User: The target is the antitoxin Xre/MbcA/ParS-like toxin-binding domain-containing protein from Luteibacter.

Target sequence: MADRIMRRIADLAYGIDPDHQAVWDWLLLTPIQELGGRTAVEIALAGEGECVVSLLESVAAGKRNL

Starting nanobody: QVQLQESGGGLVQPGGSLRLSCAASGRTFNIELASWFRQAPGKEREFVATAFLGDDLIFYADSVQGRFTVSRDNAKNTVYLQMNSLKPEDTAVYYCAIRKLLPSGTFEWYWGQGTQVTVSS

Predicted structure:
């Protein structure tokens, strides 16, 4: 479960920011206020990773900022 | 409470190898995520690697891909970072960080104190 969702989350984030070190710093450590103040990795490990996917898809489409 | 102790750092020549250990004690059942970060003097902390231990899924920073490997020994509650083909730019204090999922769906996040790695001629 987490394997597939984390790969998708990482791929989406890499498309937004090519600096992979910054991407993982964000995924691991930055609380996402819109998703309850949890980090992207925490949300994914809790089985709710599709919420992170949807957020990142919106950012990639230029509809919102992080 | 989980306590983390990094070890295995030291001085090594370019091209050399080191294996860092991150030993967890206390409440360590179901460690789900182990991550390695590093910080060189005057620089911001940077991501090195993260392992999703339940899925054996590991991601690396581009600068260490192919040279560093994360592994674990569940019997010892220990996560390792094997560092090969070391370069002067790998010089830093290395930190491990561990996350554990609680039944509430929140996480406890724990950091070690760091271990120095110096790569120099």
């Amino acid at each position: 479960m987490a394997d597939r969702i984390m790969r998708r989350i990482a791929d989406l984030a890499y498309g937004i920011d090519p600096d992979h070190q910054a991407v993982w710093d964000w995924l691991l450590l930055t609380p996402i206020q819109e998703l309850g103040g949890r980090t992207a990795v925490e949300i994914a490990l809790a089985g709710e990773g599709e919420c992170v996917v949807s957020l990142l898809e919106s950012v990639a489409a230029g509809k919102r900022n992080l | 409470q989980v306590q983390l102790q990094e070890s295995g750092g030291g001085l090594v020549q370019p091209g050399g190898s080191l294996r860092l250990s991150c030993a967890a004690s206390g409440r360590t059942f179901n460690i789900e995520l182990a991550s390695w970060f590093r910080q060189a003097p005057g620089k911001e902390r940077e991501f090195v690697a993260t392992a999703f231990l339940g899925d054996d899924l590991i991601f690396y920073a581009d600068s260490v891909q192919g040279r560093f490997t994360v592994s674990r020994d569940n019997a010892k509650n220990t996560v390792y970072l094997q560092m090969n083909s070391l370069k002067p730019e790998d010089t830093a204090v290395y930190y491990c960080a561990i996350r554990k999922l609680l039944p509430s769906g929140t996480f406890e996040w724990y950091w070690g104190q760091g271990t120095q790695v110096t790569v120099s001629s």

All structures and binding effects here are computed and would need confirming by experiment.

The first candidate carries G54A, at a CDR2 position with no steady target contact. What happens?

Advisor: Predicted binding is essentially unchanged, so the starting design stays. Alanine makes no steady contact either, and binder R45 loses its salt bridge to target D25 at no evident cost.

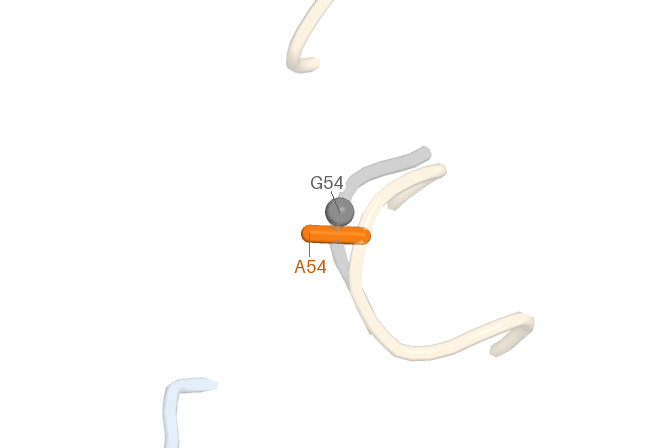
G54A has no target residue near enough to draw; close-ups show old side chains in gray, new ones in orange and target residues in blue. These views use one predicted model apiece and draw its polar contacts as dashes; the text follows the consensus of the predictions, so the two can differ.

User: What about F59L? This CDR2 phenylalanine lies against target R7, A10 and W24.

Advisor: Predicted binding is greatly reduced, and no reliable binding pose emerges. Leucine probably cannot cover this patch as the flat ring does.

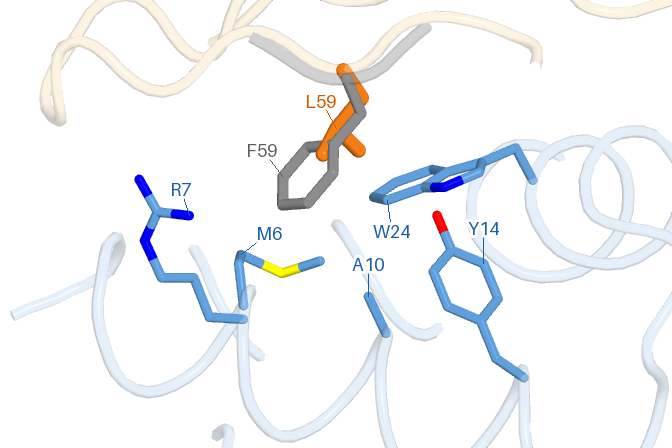
F59L, overlaid on the earlier pose, with target M6, R7, A10, Y14 and W24.

User: And I58T in CDR2 with S104D in CDR3? Neither original residue steadily contacts the target.

Advisor: Predicted binding is improved, making this the best design so far. Neither new residue engages the target, and binder T50, L57 and W111 lose some packing, so the contacts do not explain the gain. Both edits carry forward.

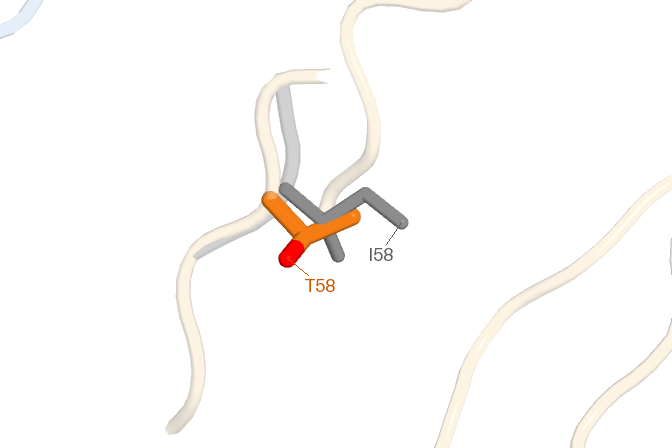
I58T, with no target residue near enough to draw.

User: Binder S35, in CDR1, grazes target L28. How does S35Y fare?

Advisor: It is predicted to impair binding severely, leaving no dependable pose. There may be too little room beside L28 for a ring.

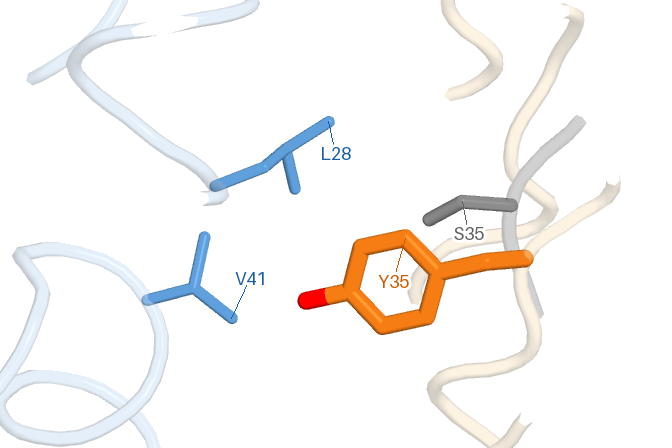
S35Y with target L28 and V41.

User: What of T50S with F52A in CDR2? T50 touches target W24, while F52 meets target M6, W24, V41 and L45.

Advisor: Predicted binding is sharply reduced, and the nanobody cannot be placed reliably. Removing the ring from that hydrophobic patch is a plausible cause, though T50S may contribute.

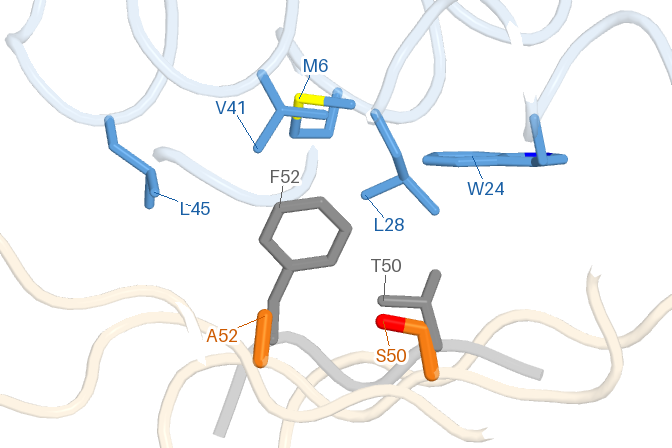
F52A and T50S, overlaid on the earlier pose, with target M6, W24, L28, V41 and L45.

User: E108R reverses a CDR3 charge that has no steady target partner. Does it matter?

Advisor: Predicted binding is reduced. Arginine finds no partner either, so the contacts offer no explanation.

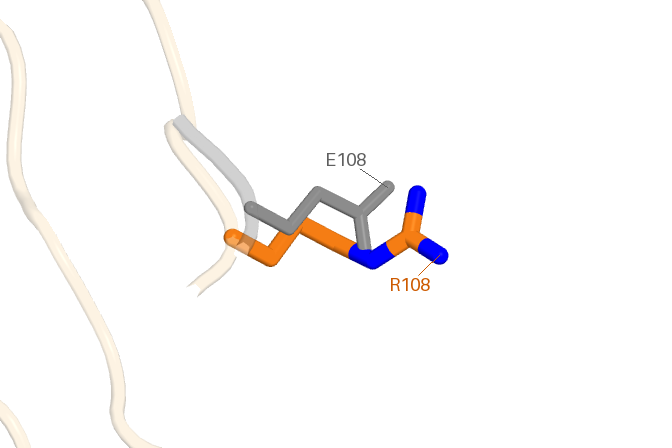
E108R, with no target residue close enough to show.

User: In CDR3, F107 rests against target E42 and L45. What does F107K do?

Advisor: It is predicted to impair binding greatly. Lysine hydrogen-bonds to the E42 backbone but loses the packing, and binder R99 loses its hydrogen bond to the target L28 backbone. A polar link apparently cannot replace the ring's nonpolar surface.

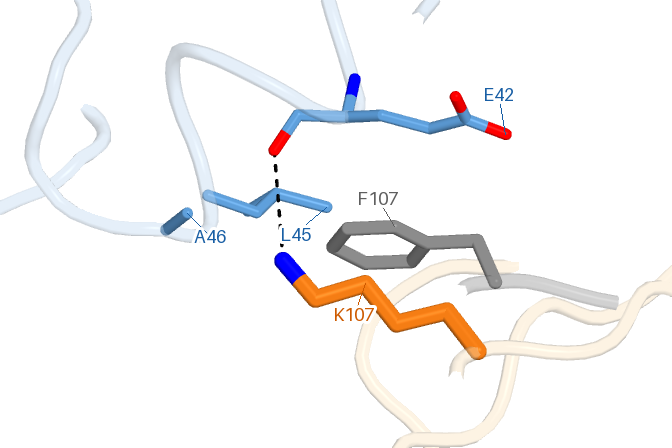
F107K with target E42, L45 and A46.

User: Suppose S35Y comes with D55I in CDR2? S35 brushes target L28, and D55 sits against target D3.

Advisor: Predicted binding is greatly reduced, with no trustworthy pose. S35Y does this alone, so the candidate says little about isoleucine.

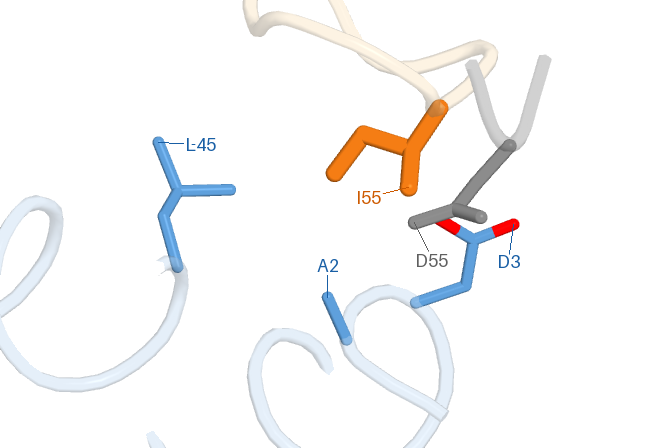
D55I with target A2, D3 and L45.

User: How about T50F with R99H? T50 touches target W24. R99, in CDR3, hydrogen-bonds to the target L28 backbone and forms a salt bridge with target E42, which it also lies against.

Advisor: The pair is predicted to impair binding. F50 reaches target W24, L28 and V41, but binder F52 loses W24 and V41, suggesting that the rings compete for space. H99 makes no steady contact, and binder E46 loses its hydrogen bond to target Q21. Either edit could be responsible.

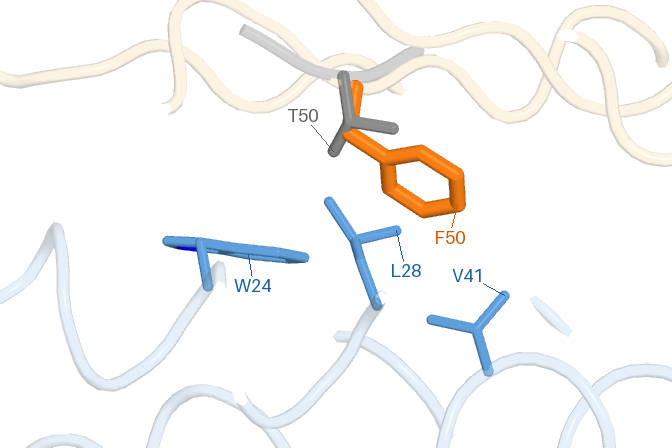
T50F with target W24, L28 and V41.

User: And F59W with F107L? F59 covers target R7, A10 and W24, and F107 meets target E42 and L45.

Advisor: Predicted binding is reduced. Both replacements keep those partners, and tryptophan adds target M6 and Y14, so the contacts do not account for the decline. One or both shapes may fit less well.

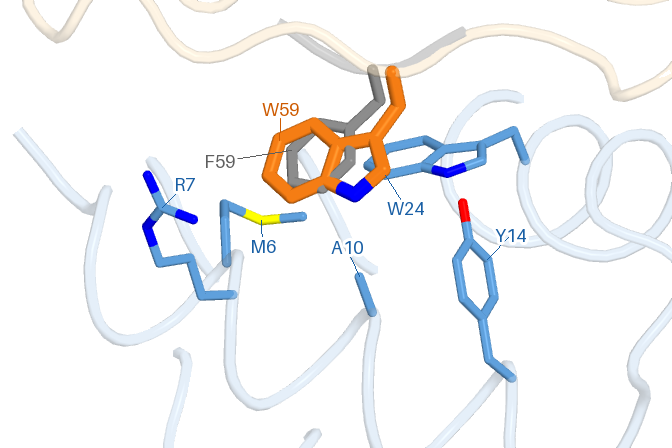
F59W with target M6, R7, A10, Y14 and W24.

User: What if F107H alone changes the ring beside target E42 and L45?

Advisor: It is predicted to impair binding. Histidine keeps E42 but loses L45, and binder R99 again loses its bond to target L28. A smaller, more polar ring probably suits L45 less well.

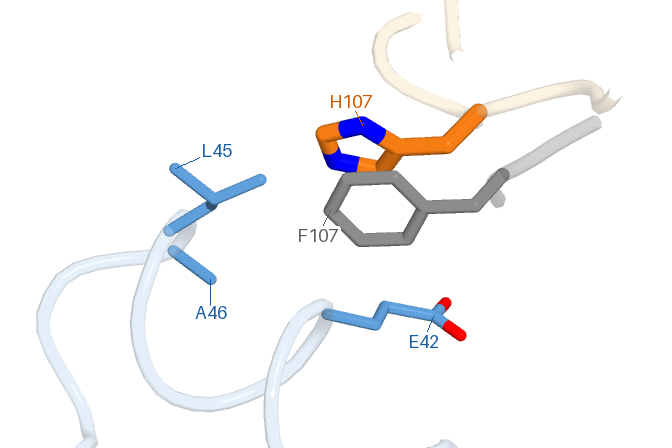
F107H with target E42, L45 and A46.

User: T50Y with R99N changes the residue touching target W24 and the one bonded to target L28 and E42. What follows?

Advisor: Predicted binding is greatly reduced, and no convincing pose remains. Tyrosine may crowd the interface, while asparagine cannot form the salt bridge, but their effects cannot be separated.

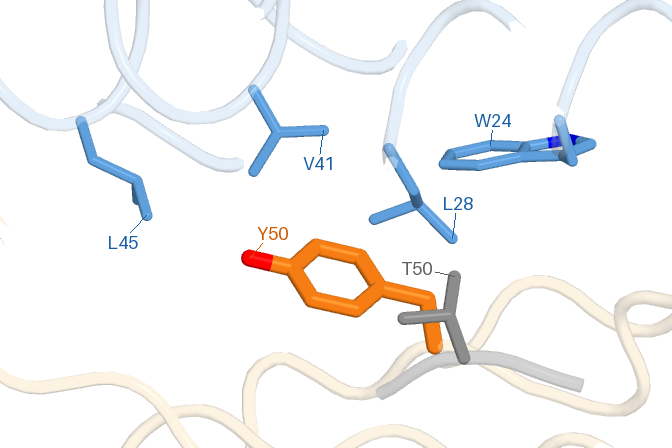
T50Y with target W24, L28, V41 and L45.

User: What about F52I with F59Y? Both original rings touch target W24, with F52 also on M6, V41 and L45, and F59 on R7 and A10.

Advisor: Together they are predicted to impair binding severely, leaving the pose uncertain. Branched isoleucine may fill the patch poorly, or tyrosine's hydroxyl may be hard to accommodate.

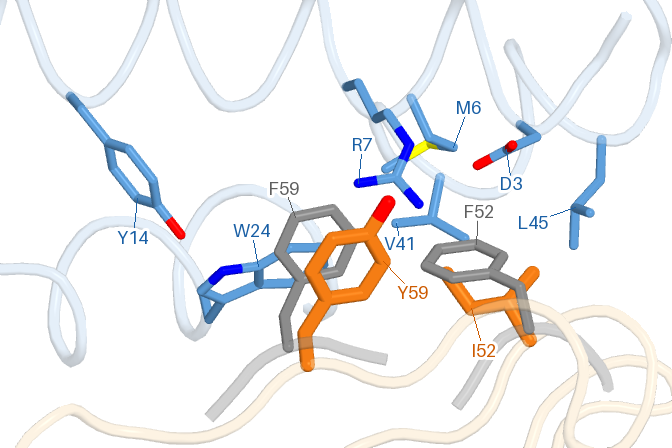
F52I and F59Y with target D3, M6, R7, Y14, W24, V41 and L45.

User: Binder D55 lies against target D3. How does D55S do?

Advisor: Predicted binding is improved, and D55S joins the best design so far. Serine hydrogen-bonds to D3 and probably relieves repulsion between the aspartates. Binder F47 gains a backbone hydrogen bond with target D25, binder R99 bonds to target T39, and binder L57 shifts from target D3 to M6.

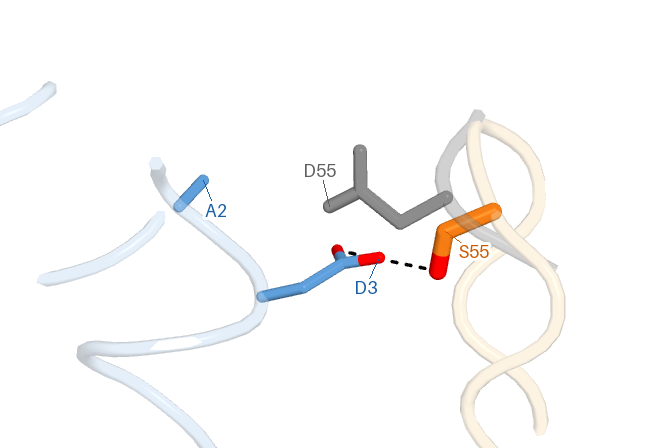
D55S with target A2 and D3.

User: And F52M alone, replacing the ring against target M6, W24, V41 and L45?

Advisor: Predicted binding is sharply reduced. Methionine retains only target M6, which binder L57 no longer touches. Hydrophobicity alone seems insufficient without the ring's breadth and rigidity.

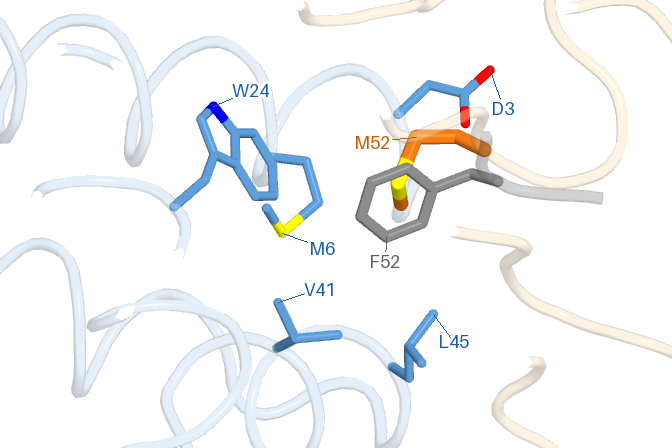
F52M with target D3, M6, W24, V41 and L45.

User: What happens with F52L on that same patch, plus F107H at the contact with target E42 and L45?

Advisor: This candidate is predicted to impair binding greatly. Leucine keeps only target M6, histidine merely grazes target A46, and binder R99 loses its hydrogen bonds to target L28 and T39. Poorer packing at both sites is the likely cause.

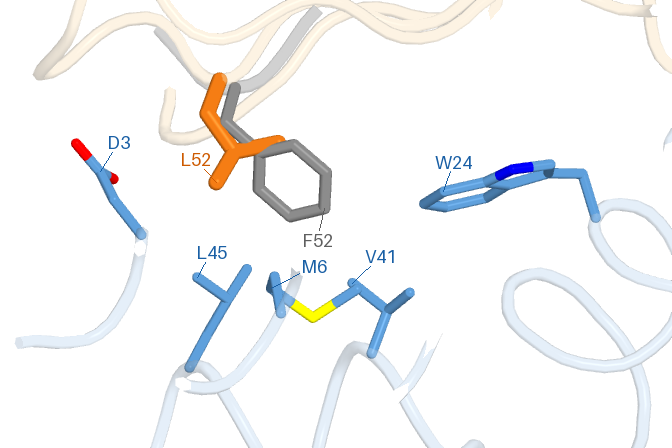
F52L with target D3, M6, W24, V41 and L45.

User: How about R99L with W109P in CDR3? R99 hydrogen-bonds to target L28 and T39 and pairs with E42, while W109 rests on target L28 and L29.

Advisor: Predicted binding is improved, and both edits enter the best design so far. L99 only brushes target V41, E42 and L45, and P109 has no steady contact. Binder F107 gains target A46, and binder L57 regains target D3. The loop may settle more favorably, but the contacts do not clearly explain the gain, and neither edit can be credited alone.

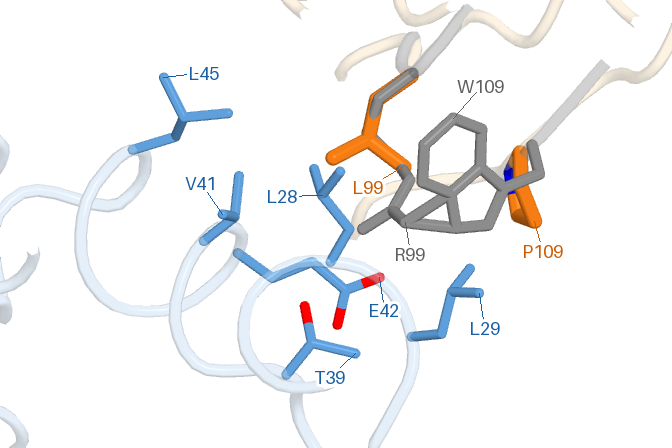
R99L and W109P with target L28, L29, T39, V41, E42 and L45.

User: What does S35V do, where serine lightly touches target L28?

Advisor: Predicted binding is greatly reduced, with no reliable pose. Since tyrosine behaves likewise, this position may need serine's small size or its precisely placed hydroxyl.

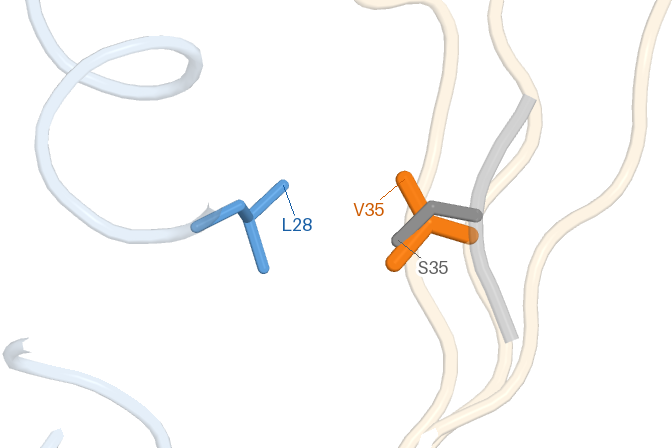
S35V with target L28.

User: Which design is best overall?

Advisor: It carries D55S, I58T, R99L, S104D and W109P. Its predicted binding is greatly improved over the start, and its interface is modelled with confidence.

Final sequence: QVQLQESGGGLVQPGGSLRLSCAASGRTFNIELASWFRQAPGKEREFVATAFLGSDLTFYADSVQGRFTVSRDNAKNTVYLQMNSLKPEDTAVYYCAILKLLPDGTFEPYWGQGTQVTVSS

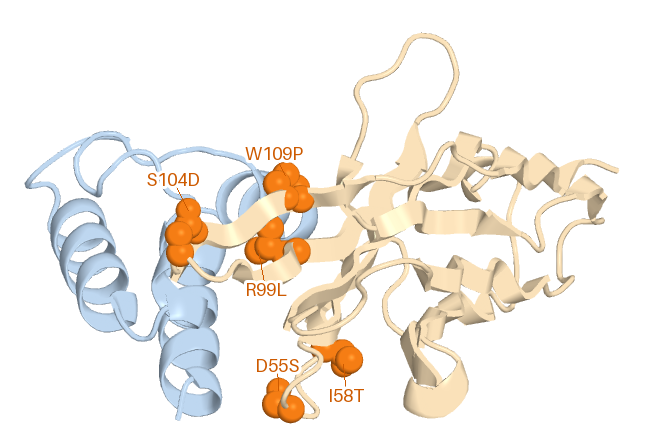
The final complex, with the target pale blue, the binder pale orange and side chains that differ from the start as orange spheres.

User: What does this target want from a binder?

Advisor: The predictions favor phenylalanines on the target's helical surface: binder F52 on M6, W24, V41 and L45, binder F59 on A10 and W24, and binder F107 on E42, L45 and A46. Framework F37 and F47 cover target L28, and framework D62 hydrogen-bonds to target H20, although no edit tests these.

Around the rings, the predictions favor small polar binder residues: serine at 35, neutral serine at 55 facing target D3, and probably threonine at 50, which is tested only in pairs. The salt bridge from binder R99 is dispensable, at least when leucine replaces it alongside P109.

They argue against enlarging binder positions 35 or 50, placing arginine at 108, and exchanging the key phenylalanines for smaller, more flexible or more polar side chains.